The target is uL29, a protein of the bacterial large ribosomal subunit. Its site is mostly helical, mixing hydrophobic and charged side chains near the N-terminus.

Target sequence: MKFKELKSKPEAELNKVLNELRDKLRELRFKVTSKQLKNLRDVRETKKTIARILTLLKQKTQELKIRNNSANDQK

Starting antibody Fv: VH: QVQLQESGPGLVAPSQSLSITCTVSGFSFDFYQFNWVRQPPGKGLEWLGMIKISGRTNYNSALKSRLSISKDNSKSQVFLKMNSLHTDDTARYYCARSFGSPMDYWGQGTTVTVSS VL: DIVLTQSPASLSASVGETVTITCRASGNIRNSLAWYQQKQGKSPQLLVYYASRLADGVPSRFSGSGSGTQYSLKINSLQPDDFGSYYCQHSDDISTFGGGTKLEIK

All structures and outcomes here are computed predictions, untested by experiment. Numbering is sequential along each chain. Binder residues are labelled heavy or light; unlabelled residues are the target's. Each candidate is built on and compared with the baseline, the best design so far.

Q: Heavy Gln33 hydrogen-bonds to Glu20, and heavy Phe99 rests against Met1, Leu6, Lys9 and Val17. Are heavy Q33K and F99Y positive, negative or null for affinity?

A: Null, the prediction says, so the baseline stays. Heavy Lys33 touches Glu20 without the hydrogen bond, while heavy Tyr99 keeps the ring's contacts and adds a backbone hydrogen bond to Lys9. Gains and losses may cancel.

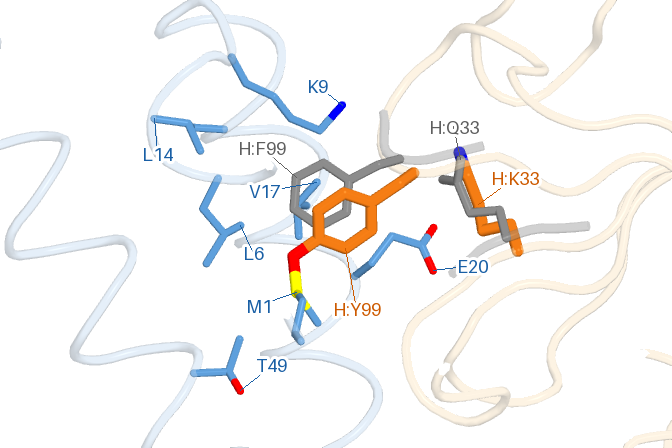
Heavy F99Y and Q33K with target Lys9, Val17 and Glu20; old side chains are gray, new ones orange and target residues blue. Here and below, any dashes link polar atoms that lie close in one sampled model; the text goes by what most predictions agree on, which may be fewer bonds.

Q: Heavy F99R replaces that ring, heavy G100H a glycine grazing Glu13, Lys16 and Val17, and light S91N a serine with a backbone hydrogen bond to Lys16. True or false: this candidate outperforms the baseline?

A: False, it is predicted to fall far short. No reliable pose emerges; charge in a hydrophobic patch and crowding are possible causes.

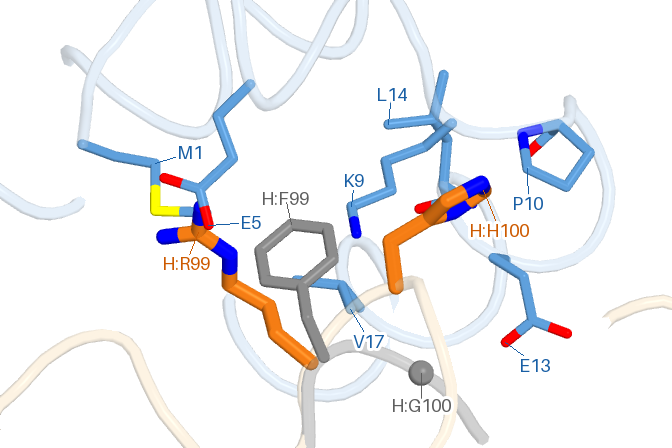
Heavy F99R and G100H, laid onto the earlier pose, with target Glu13 and Val17.

Q: Light Ser32 skims Lys16, and light Arg53 touches Pro10 and hydrogen-bonds to Ser8's backbone. Do light S32D and R53M, with heavy G100W at that same glycine, weaken the interaction?

A: Yes, predicted binding weakens greatly. The complex is uncertain, but tryptophan may not fit glycine's space.

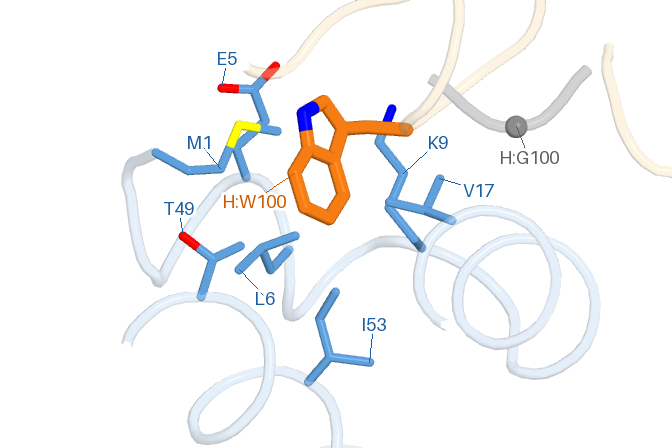
Heavy G100W, laid onto the earlier pose, with target Leu6, Lys9 and Val17.

Q: Heavy Asp30 lies near Asp42, heavy Tyr32 touches Met1 and hydrogen-bonds to Glu5, and light Arg53 meets Ser8 and Pro10. Heavy D30T and Y32D with light R53K: good idea or bad?

A: Good idea; predicted affinity rises, and all three enter the baseline. Heavy Asp32 forms a salt bridge with Lys2, and light Lys53 keeps the Ser8 bond. Neutral heavy Thr30 plausibly relieves repulsion from Asp42, though no substitution's share is isolated.

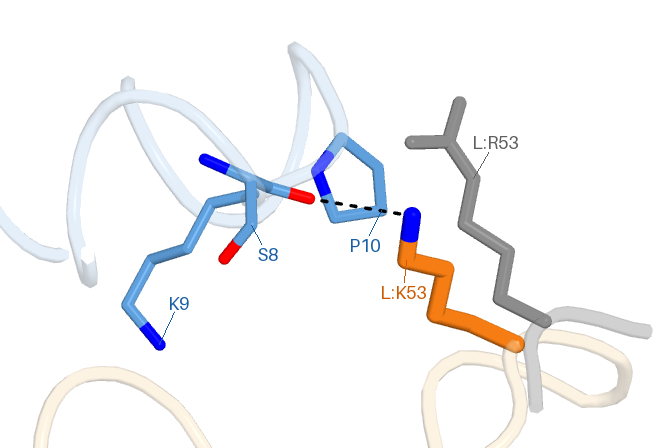
Light R53K with target Ser8, Lys9 and Pro10.

Q: Heavy Asp32 now pairs with Lys2, and heavy Ser54 in CDR-H2 touches Asp23. How do heavy D32Y and S54G rate: positive, negative or null?

A: Negative for expected affinity. Tyrosine returns to Met1, and glycine only brushes Lys24. Losing the salt bridge and Asp23 contact may outweigh the packing regained.

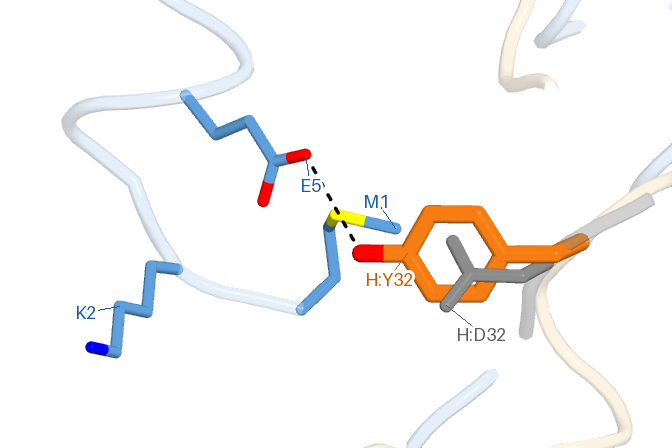
Heavy D32Y with target Met1, Lys2 and Glu5.

Q: Heavy Gln33 touches Glu20, while heavy Phe99 in CDR-H3 now contacts Lys2, Glu5, Leu6, Lys9 and Val17. True or false: heavy Q33S with F99W beats the baseline?

A: False, it is predicted to underperform. Tryptophan reaches Met1 and Leu14, but serine finds no stable partner and the Lys2 salt bridge disappears, losses that may explain the drop.

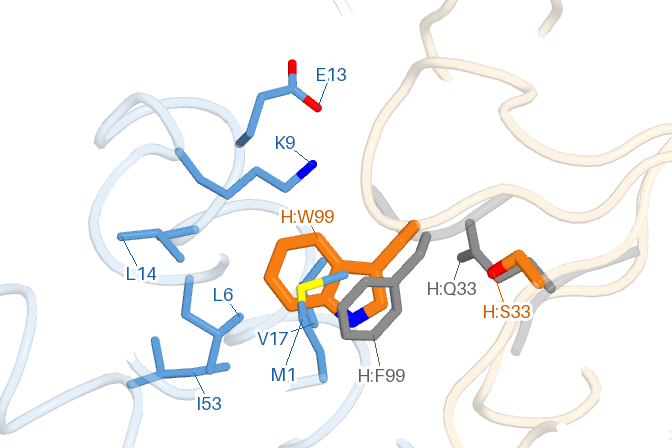
Heavy F99W and Q33S with target Met1, Leu14 and Val17.

Q: Does combining heavy S54G, at the Asp23 contact, with heavy F99W, at the ring against Leu6 and Val17, weaken the interaction?

A: Yes, severely in the prediction. Without a dependable pose, contacts cannot explain why.

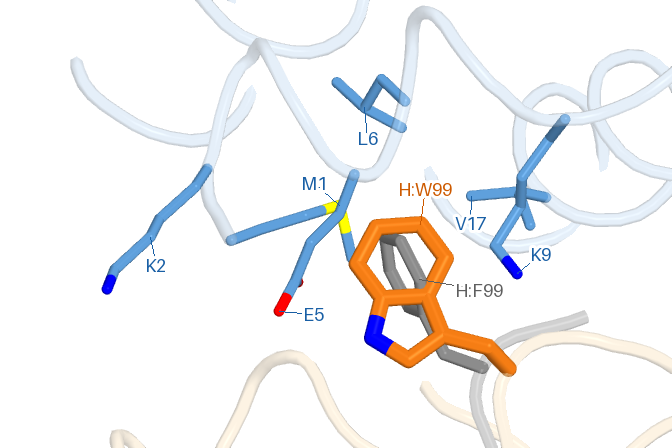
Heavy F99W with target Leu6, Lys9 and Val17.

Q: Heavy Ile53 leans on Lys24, and heavy Ser54 on Asp23. Heavy I53L with S54K: good idea or bad?

A: Bad idea; computed binding drops sharply. The binder's placement is unclear, though the new lysine might crowd the helix or repel Lys24.

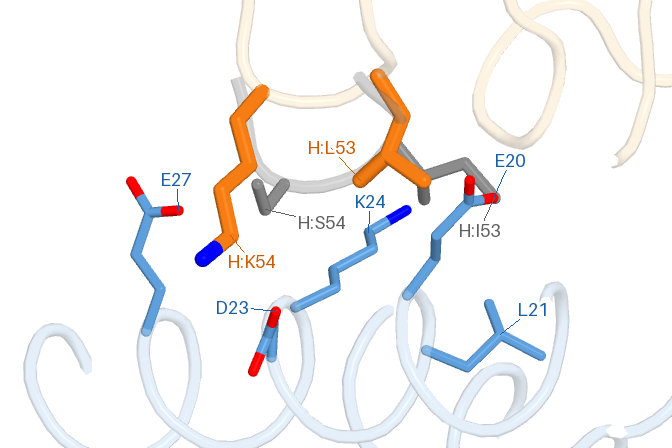
Heavy S54K and I53L with target Asp23, Lys24 and Glu27.

Q: Heavy Arg56 forms salt bridges with Asp23 and Glu27, heavy Arg97 pairs with Glu5 near Lys2, and heavy Ser101 hydrogen-bonds to Glu13 and Lys16. Are heavy R56F, R97K and S101Q positive, negative or null?

A: Strongly negative for predicted affinity, with no convincing pose. Phenylalanine cannot form salt bridges, and disturbing three polar contacts together is probably costly.

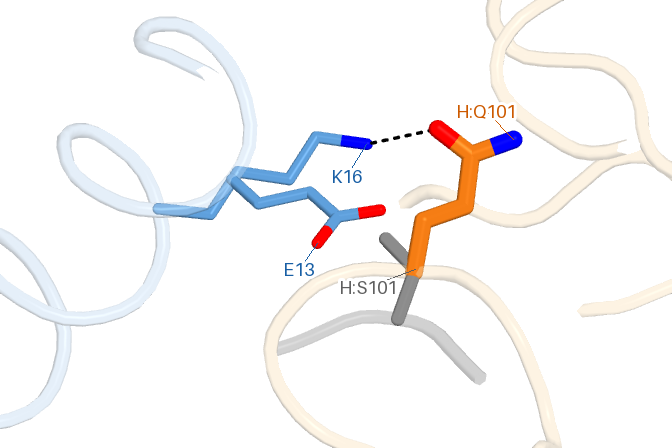
Heavy S101Q with target Glu13 and Lys16.

Q: Heavy Asn58 has no lasting target contact, while heavy Phe99 covers Leu6 and Val17. True or false: heavy N58F with F99W outperforms the baseline?

A: False, its modelled binding is far worse. The pose is unresolved, leaving the cause open.

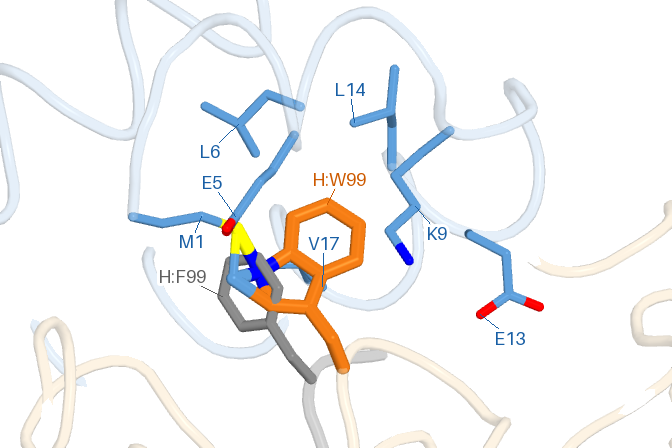
Heavy F99W with target Leu6, Leu14 and Val17.

Q: Heavy Ser98 also lacks a steady partner, unlike neighbouring heavy Phe99 with its backbone hydrogen bond to Lys9. Do heavy S98E and F99W weaken the interaction?

A: Yes, predicted binding weakens. Glutamate gains no partner, tryptophan hydrogen-bonds to Lys2's backbone, and heavy Ser101 loses its bonds to Glu13 and Lys16, suggesting an unfavourable loop shift.

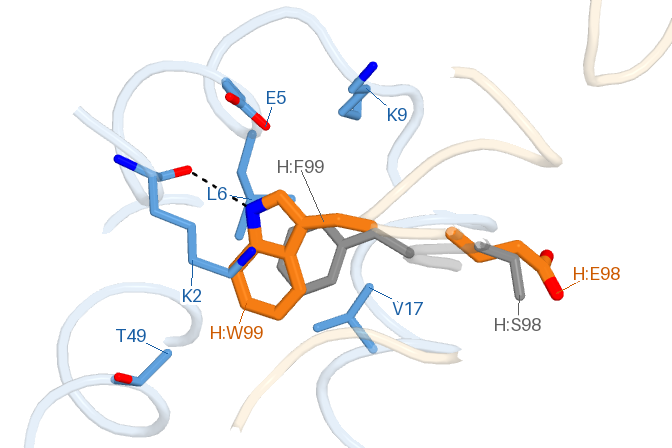
Heavy F99W and S98E with target Lys2, Glu5 and Leu6.

Q: Heavy Pro102 grazes Glu13, and heavy Phe99 lies against Leu6, Lys9 and Val17. Heavy F99W with P102G: good idea or bad?

A: Bad idea; expected binding drops. Tryptophan reaches Leu14, but the Lys2 salt bridge and heavy Ser101's bond to Lys16 vanish. Glycine, which holds no contact, may also loosen the loop.

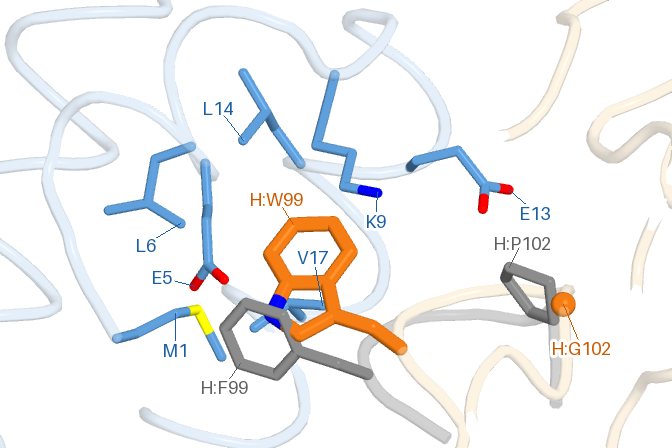
Heavy F99W and P102G with target Glu13, Leu14 and Val17.

Q: Heavy S54K, R97N and F99Y alter the Asp23 contact, the Glu5 salt bridge and the ring on Val17, respectively. Positive, negative or null?

A: Strongly negative, by prediction, and no trustworthy pose results. Tyrosine is tolerated in the first candidate, so suspicion falls more on the other two substitutions.

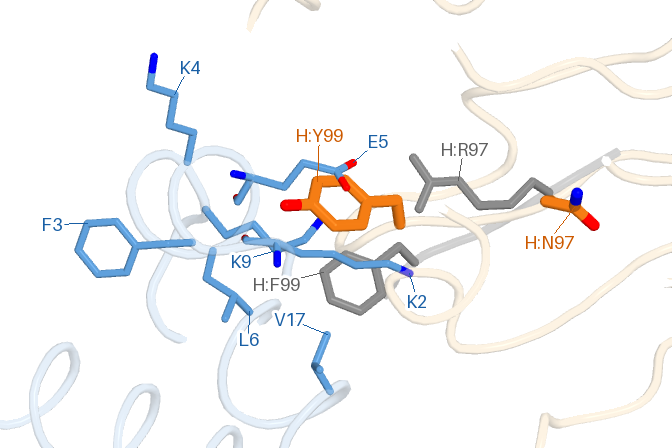
Heavy F99Y and R97N, laid onto the earlier pose, with target Lys2, Glu5 and Val17.

Q: Heavy Arg97 pairs with Glu5, and heavy Gly100 skims Glu13 and Val17. Do heavy R97Y and G100R weaken the interaction?

A: Yes, computed binding falls steeply. The pose is uncertain, but a lost salt bridge and added bulk at the glycine are plausible causes.

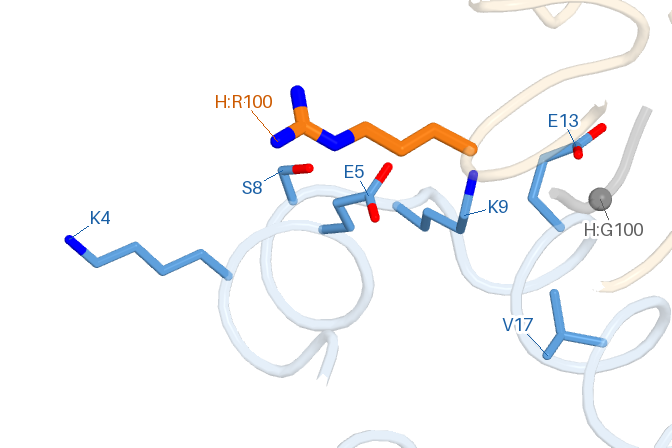
Heavy G100R, laid onto the earlier pose, with target Lys9, Glu13 and Val17.

Q: Heavy Gln33 rests on Glu20, and heavy Ser54 on Asp23. Heavy Q33S with S54G: good idea or bad?

A: Good idea; predicted affinity rises, and both join the baseline. Heavy Ser33 hydrogen-bonds to Glu20, while heavy Gly54 only brushes the helix. Backbone hydrogen bonds also link heavy Thr30 with Lys24 and heavy Ile53 with Glu20. Each substitution has lost with other partners, so shrinking both together may let the loops settle closer.

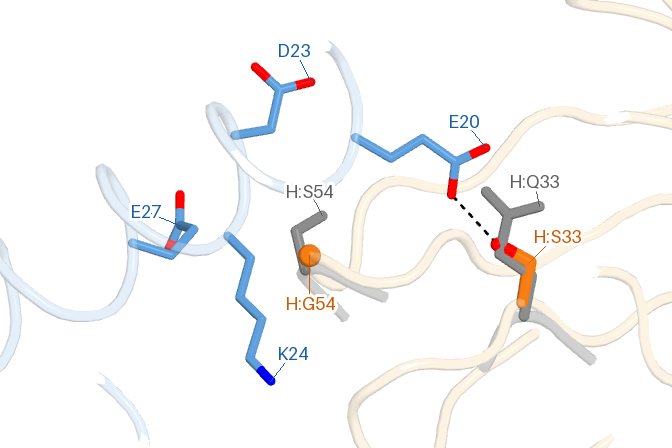
Heavy S54G and Q33S with target Glu20, Asp23 and Lys24.

Q: Heavy Asp32 pairs with Lys2, and heavy Phe99 contacts Lys2, Glu5, Leu6, Lys9 and Val17. Are heavy D32Y and F99W positive, negative or null?

A: Positive for predicted affinity, and both are kept. Tyrosine touches Met1, while tryptophan spans target Met1, Leu6, Lys9, Leu14, Val17 and Ile53. The Lys2 and Glu5 salt bridges go, but so do like-charge approaches to both residues. Broader hydrophobic packing may repay the loss. Every earlier F99W candidate carries heavy Asp32, so tryptophan may need the tyrosine, the smaller residues at heavy 33 and 54, or both.

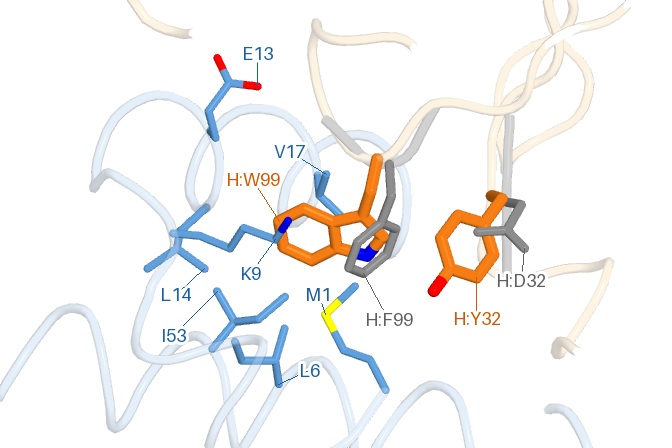
Heavy F99W and D32Y with target Met1, Leu14 and Ile53.

This candidate is the best overall, predicted to bind far better than the start. It carries heavy D30T, Q33S, S54G and F99W and light R53K, with heavy Tyr32 restored.

Final sequence: VH: QVQLQESGPGLVAPSQSLSITCTVSGFSFTFYSFNWVRQPPGKGLEWLGMIKIGGRTNYNSALKSRLSISKDNSKSQVFLKMNSLHTDDTARYYCARSWGSPMDYWGQGTTVTVSS VL: DIVLTQSPASLSASVGETVTITCRASGNIRNSLAWYQQKQGKSPQLLVYYASKLADGVPSRFSGSGSGTQYSLKINSLQPDDFGSYYCQHSDDISTFGGGTKLEIK

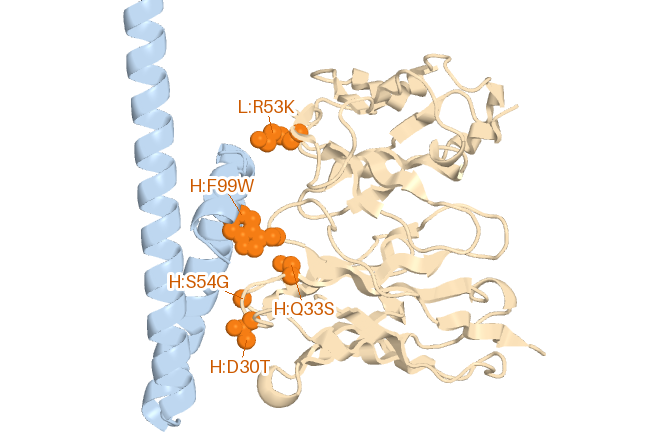
The final complex, target pale blue and binder pale orange, with side chains changed from the start as orange spheres.

The predictions favour an aromatic at heavy 99 against the Leu6 and Val17 patch, with tryptophan winning only alongside heavy Tyr32, Ser33 and Gly54. Hydrophobic heavy Phe31 and heavy Ile53 cover Leu21, and light Tyr49, light Tyr50 and light Lys53 cover Pro10. Among polar contacts, the favoured design has a neutral residue at heavy 30, small hydrogen-bonding side chains at heavy 33 for Glu20 and heavy 101 for Glu13 and Lys16, and a positive charge at heavy 56 for Asp23.

They disfavour bulk at heavy 100, lysine at heavy 54 and disruption of heavy Ser101's hydrogen bonds. Since every candidate combines substitutions, these preferences apply to combinations: the same residue can lose in one setting and win in another.